Biochemist: The target is cyclin-dependent kinase inhibitor 3 (CDKN3) from Pseudonocardiaceae, possibly just one domain of it: MLPKIYTVARPGPGTVSTMSHPAGGALLESKLRGLRELGVDVLVSAQTDGERVECDLVDQARTAAAVGLELVCFPIDDMTVPDVASVVEVIRPLHARYRAGAHVVFHCWAGIGRSSLLAGLLLGMDGVEPGEAWRLISAARGFRVPDTGEQEEWLARWWASRFHVEQ

The starting minibinder is: LEGLTEQEFDGFLVSYRRTKHAHPREFERLFGSEPYRSSQIMVRAMARMSPEDKEEFARLLRRASEDPALLEKVRALLDKANRQ

Predicted complex (target, then binder):
Amino acid sequence: MLPKIYTVARPGPGTVSTMSHPAGGALLESKLRGLRELGVDVLVSAQTDGERVECDLVDQARTAAAVGLELVCFPIDDMTVPDVASVVEVIRPLHARYRAGAHVVFHCWAGIGRSSLLAGLLLGMDGVEPGEAWRLISAARGFRVPDTGEQEEWLARWWASRFHVEQ
Amino acid sequence: LEGLTEQEFDGFLVSYRRTKHAHPREFERLFGSEPYRSSQIMVRAMARMSPEDKEEFARLLRRASEDPALLEKVRALLDKANRQ
């Protein structure tokens, strides 16, 4: 069974999608192999290690490697925002991969808050204004994203100062 | 979770999050306060339900975000599934 991913409707060299966390345990390998079958190059997890235990995902990294899916983990506490400098270091190379044609999928628990923040950051690096990024992600997901006003404000602040951070 | 489609699993996660956010005290009273454990217990029970009970469970959980009294009916379906 192919996993459900929510692809942002935007022309570009690469593709950005979000999803809820994959079903764990006995189903995990088939779900991650399904992402490869859909052409996903990189899966980015915003879940914490504690969440992975609770969702039966402790084998996620090993299983991703076994099916040829690159897994990038950047834990963000649920309903919160990441440190700007740390997350930019992770997303900037992914934006370069996206510019080269990669399909990057972001997940957290339900695929609404933390994953949308990271997807919005990648789109922002590609020149998409935050309000438009939220609209595109929301339209694909079928629900209003992100989870909190703090997450919205975080992306807006990054956007406003994005050229100064590099200095 | 073999008894759930991708849409059923994803829909459950969204409805669970929305309803717990909308009515945290009532939700915790009926289903516990653990961040994710209760969701895994619920989804495993849902996977064991008949197609008719799964549909009703999903509908009640989704609507409970607007009407928390429906959470008692959600609990009743969970209890039914656990008696199997």

Structural biologist: All the structures and outcomes here are computed predictions, with no experimental test behind them.

Biochemist: The first candidate is F9S, in the binder's first helix, where the phenylalanine rests against target H21 and A23. What happens?

Structural biologist: The mutation is computed to be strongly unfavorable, and no reliable binding pose emerges. Serine is probably too small and polar to cover that patch.

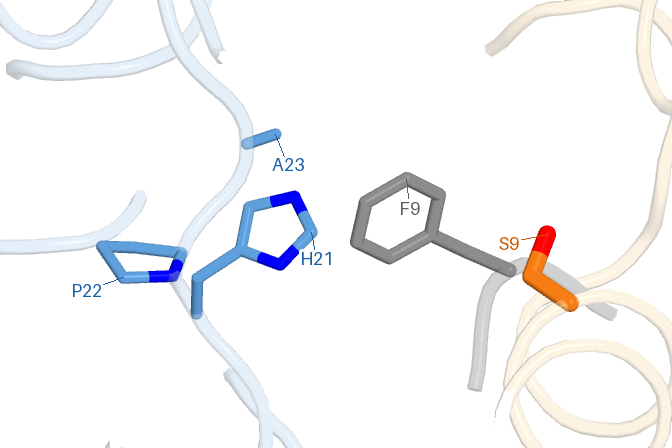
F9S near target H21, P22 and A23, with the old side chain gray, the new one orange and target residues blue. Here and below, any dashes link polar atoms that lie close in one sampled model; only those that persist from model to model count as bonds in the text.

Biochemist: What about Y16N, in the same helix? The tyrosine lies against target W109.

Structural biologist: It is computed to be favorable, and this candidate becomes the template, the design that further mutations build on. Asparagine still touches W109, so a ring seems unnecessary here, though the contacts don't explain the gain.

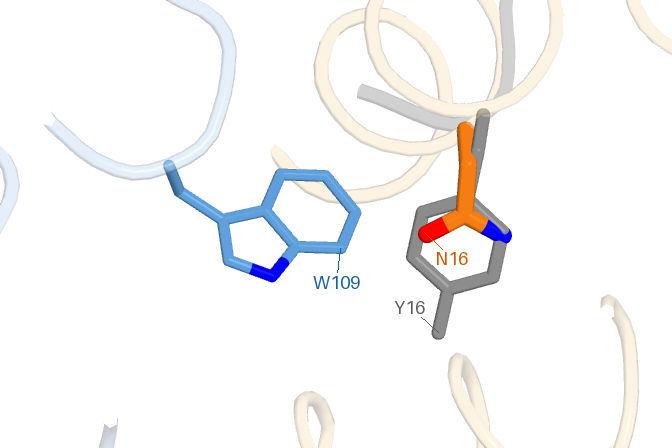
Y16N beside target W109.

Biochemist: Binder L13 nestles against target H21 and W109. How does L13D fare?

Structural biologist: The computed effect is highly unfavorable, leaving the binder's placement uncertain. Burying a carboxylate against those rings would likely cost it its surrounding water, with little in return.

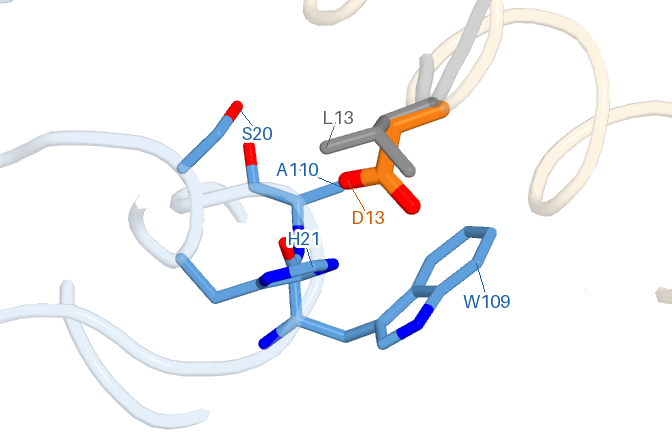
L13D laid onto the earlier pose, with target S20, H21, W109 and A110.

Biochemist: In the third helix, Y36 contacts target E51, E54 and W109 and hydrogen-bonds to D78. And Y36K?

Structural biologist: It is computed to be very unfavorable. Lysine finds no lasting partner, and binder N16 loses W109. Despite the nearby acids, a flexible positive chain apparently cannot replace a broad ring tipped with a hydroxyl.

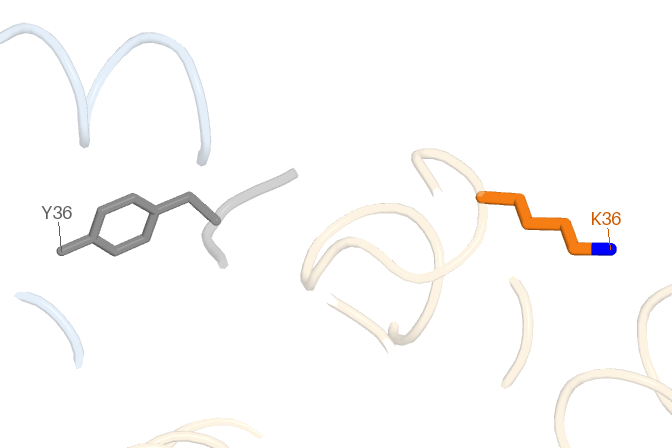
Y36K with the old binder laid onto the new pose, and no target residue near enough to draw.

Biochemist: Along that helix, Q40 touches target C55. What does Q40Y do?

Structural biologist: This too is computed to be strongly unfavorable. The tyrosine meets target D56 instead, while binder Y36 loses E51, E54 and its hydrogen bond to D78. The added bulk may push the helix out of position.

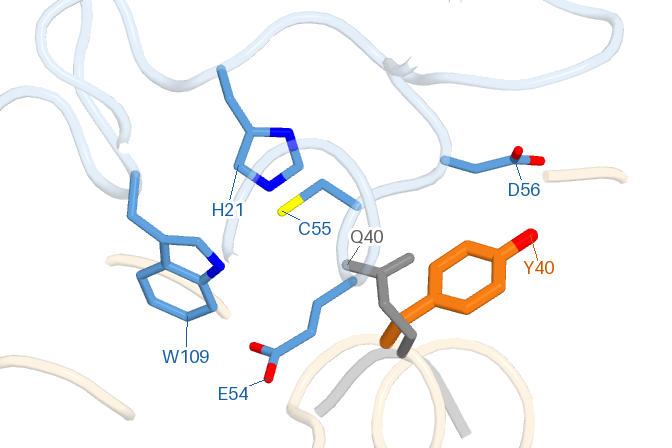
Q40Y with target H21, E54, C55, D56 and W109.

Biochemist: Its neighbor S39 sits against target W109. How about S39A?

Structural biologist: That mutation is computed to be favorable and joins Y16N in the template. Alanine keeps the contact. Its methyl group plausibly suits the tryptophan better than a hydroxyl does, and alanine also tends to stabilize helices.

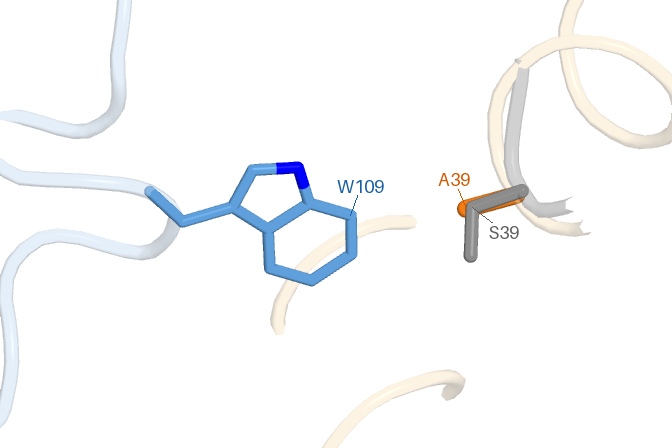
S39A beside target W109.

Biochemist: Back in the first helix, R17 forms salt bridges with target D78 and D147. What comes of R17I?

Structural biologist: A large, unfavorable change is computed. Isoleucine settles against target W109 and A110, binder L13 gains A110 and Y36 gains a hydrogen bond to E51, but binder E2 loses target L27. The likely problem is that isoleucine offers the aspartates no polar partner.

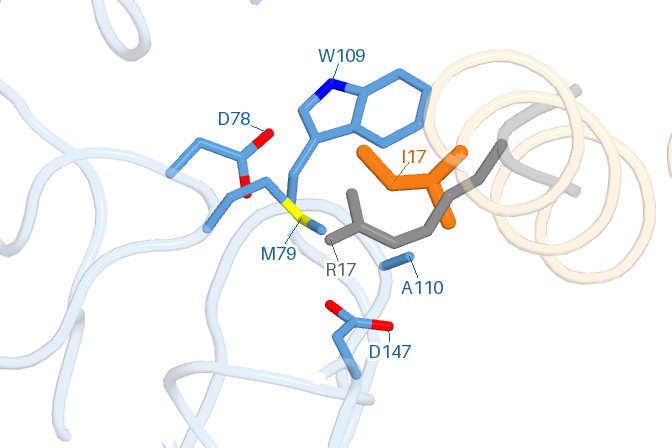
R17I with target D78, M79, W109, A110 and D147.

Biochemist: Binder E6 leans on target P3 and K31, making a salt bridge with the lysine. What about E6Q?

Structural biologist: It is computed to be highly unfavorable, with no dependable pose. Glutamine has nearly the same shape, which suggests that the negative charge matters.

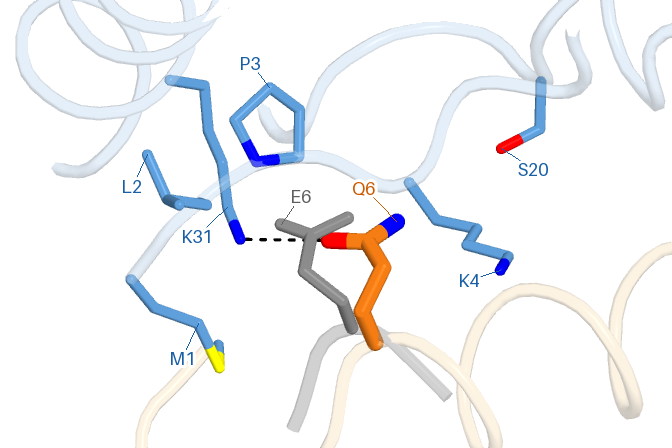
E6Q with target residues including P3, K4 and K31.

Biochemist: Then D10E? The binder's aspartate lies against target Y6, hydrogen-bonds to Y6 and S20, and pairs with R141.

Structural biologist: The computed outcome is strongly unfavorable. Glutamate retains the hydrogen bonds and salt bridge, but no longer nestles against Y6, and binder E6 loses its close fit against K31. The extra methylene may force the helix to shift.

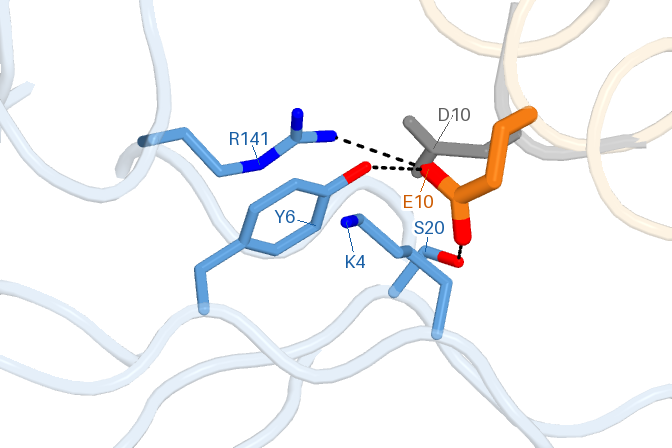
D10E with target K4, Y6, S20 and R141.

Biochemist: In the third helix, R37 rests on target E54 and forms a salt bridge with it. How does R37S do?

Structural biologist: It is computed to be unfavorable by a wide margin. Serine holds no stable contact, and binder E2, N16 and Y36 lose target L27, W109 and E51, respectively. Binder R17 also approaches the like-charged target R114. The salt bridge probably helps orient the whole binder.

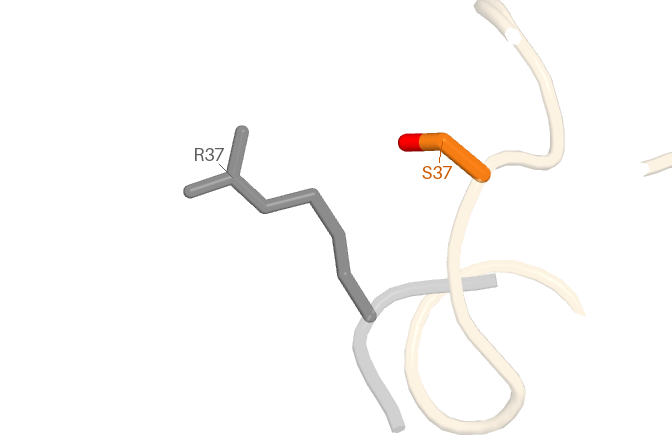
R37S with the old binder laid onto the new pose, and no target residue within drawing range.

Biochemist: What if L13Y replaces the binder's leucine against target H21 and W109?

Structural biologist: The result is computed to be very unfavorable, and the pose is unreliable. Together with L13D, this suggests a snug nonpolar site that accepts neither a charge nor a large ring.

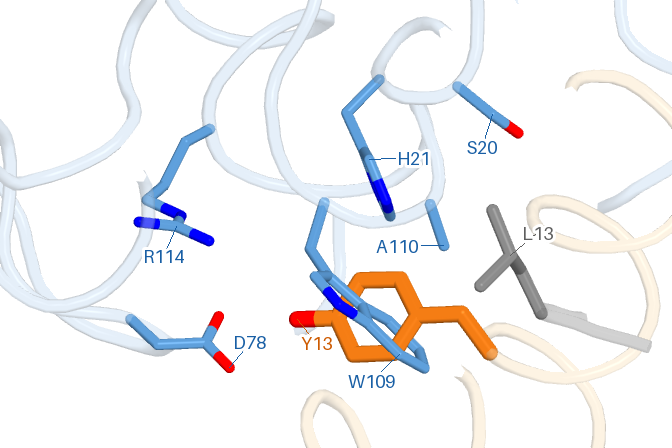
L13Y laid onto the earlier pose, with target residues including H21, W109 and A110.

Biochemist: And R17H, at the arginine paired with target D78 and D147?

Structural biologist: This one is computed to be favorable, so it enters the template, although the salt bridges go and binder E2 loses target L27. Histidine fits against W109, A110 and D147, and hydrogen-bonds to D147. Isoleucine also reached W109 and A110, so the advantage probably lies in combining that fit with a polar bond.

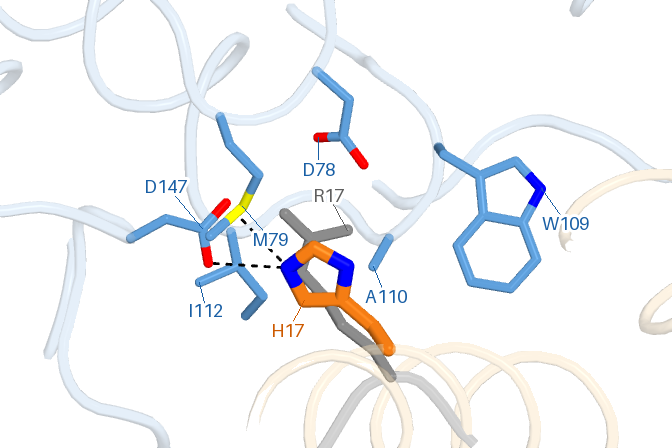
R17H with target D78, M79, W109, A110, I112 and D147.

Biochemist: How about F9L, at the binder's ring on target H21 and A23?

Structural biologist: It is computed to be unfavorable. Leucine makes no persistent contact, binder E6 slips off P3 and K31, and D10 loses its hydrogen bond to S20. Binder Y36 and R37 gain backbone hydrogen bonds with target E54, and Q40 gains one to the backbone of C55, apparently without compensating. As with serine, the ring's broad surface seems to be missed.

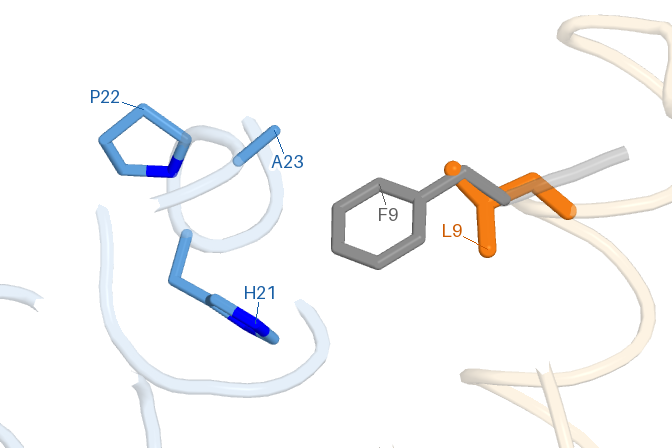
F9L with target H21, P22 and A23.

Biochemist: What does E6I do to the glutamate's site beside target P3 and K31?

Structural biologist: The computed effect is unfavorable. Isoleucine touches target K4 instead, which presumably cannot make up for the salt bridge to K31.

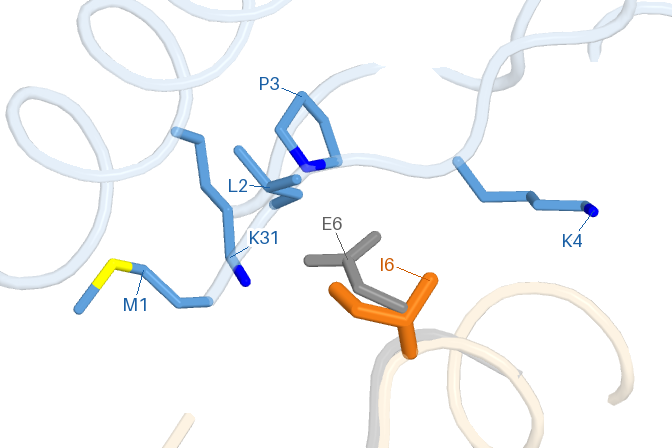
E6I with target M1, L2, P3, K4 and K31.

Biochemist: And E6K, reversing the charge that faces target P3 and K31?

Structural biologist: That is computed to be strongly unfavorable. Lysine has no steady partner, binder F9 loses H21 and A23, and D10 no longer rests on Y6. Binder V14 gains target I112, and R18 hydrogen-bonds to the backbone of R144. Repulsion from K31 may dislodge this end of the helix.

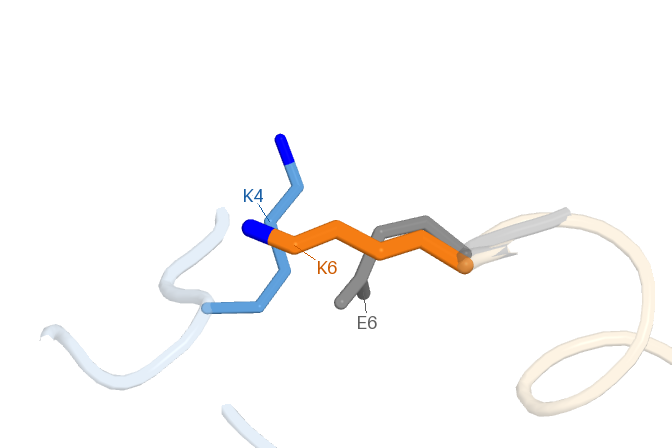
E6K near target K4, with the old binder laid onto the new pose.

Biochemist: Which design comes out best overall?

Structural biologist: The template carrying Y16N/R17H/S39A, which is computed to be far more favorable than the start and has a confidently predicted interface: LEGLTEQEFDGFLVSNHRTKHAHPREFERLFGSEPYRSAQIMVRAMARMSPEDKEEFARLLRRASEDPALLEKVRALLDKANRQ

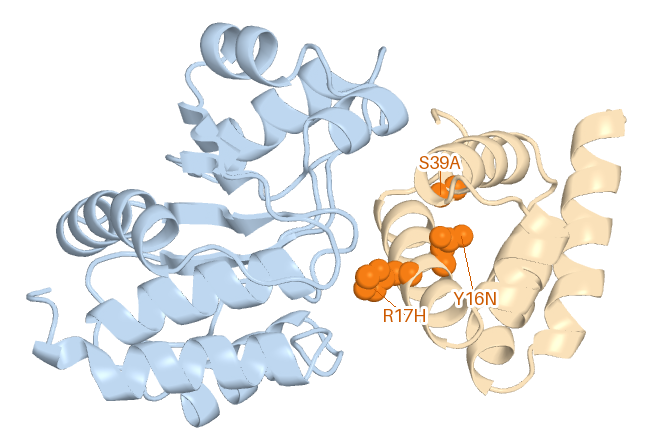
The final complex, with the target pale blue, the binder pale orange and the mutated side chains as orange spheres.

Biochemist: So what does this target want from a binder?

Structural biologist: In the first helix, the predictions favor a negative charge at position 6 for target K31, phenylalanine at 9 for H21 and A23, and the short aspartate at 10 for Y6, S20 and R141. Around target W109, they favor leucine at 13, the compact asparagine at 16, alanine at 39, and histidine at 17, which also bonds to D147.

In the third helix, they favor tyrosine at 36 reaching target D78, arginine at 37 near E54, and glutamine at 40 against C55. Binder V14 and R18 on target F143, binder H21 on M79 and binder R44 paired with D56 also contribute contacts, but no candidate varies them.

The predictions argue against removing the charge at 6, shrinking 9 or 37, lengthening 10, putting a charge or large ring at 13, using a purely nonpolar side chain at 17, or placing lysine at 36 or tyrosine at 40.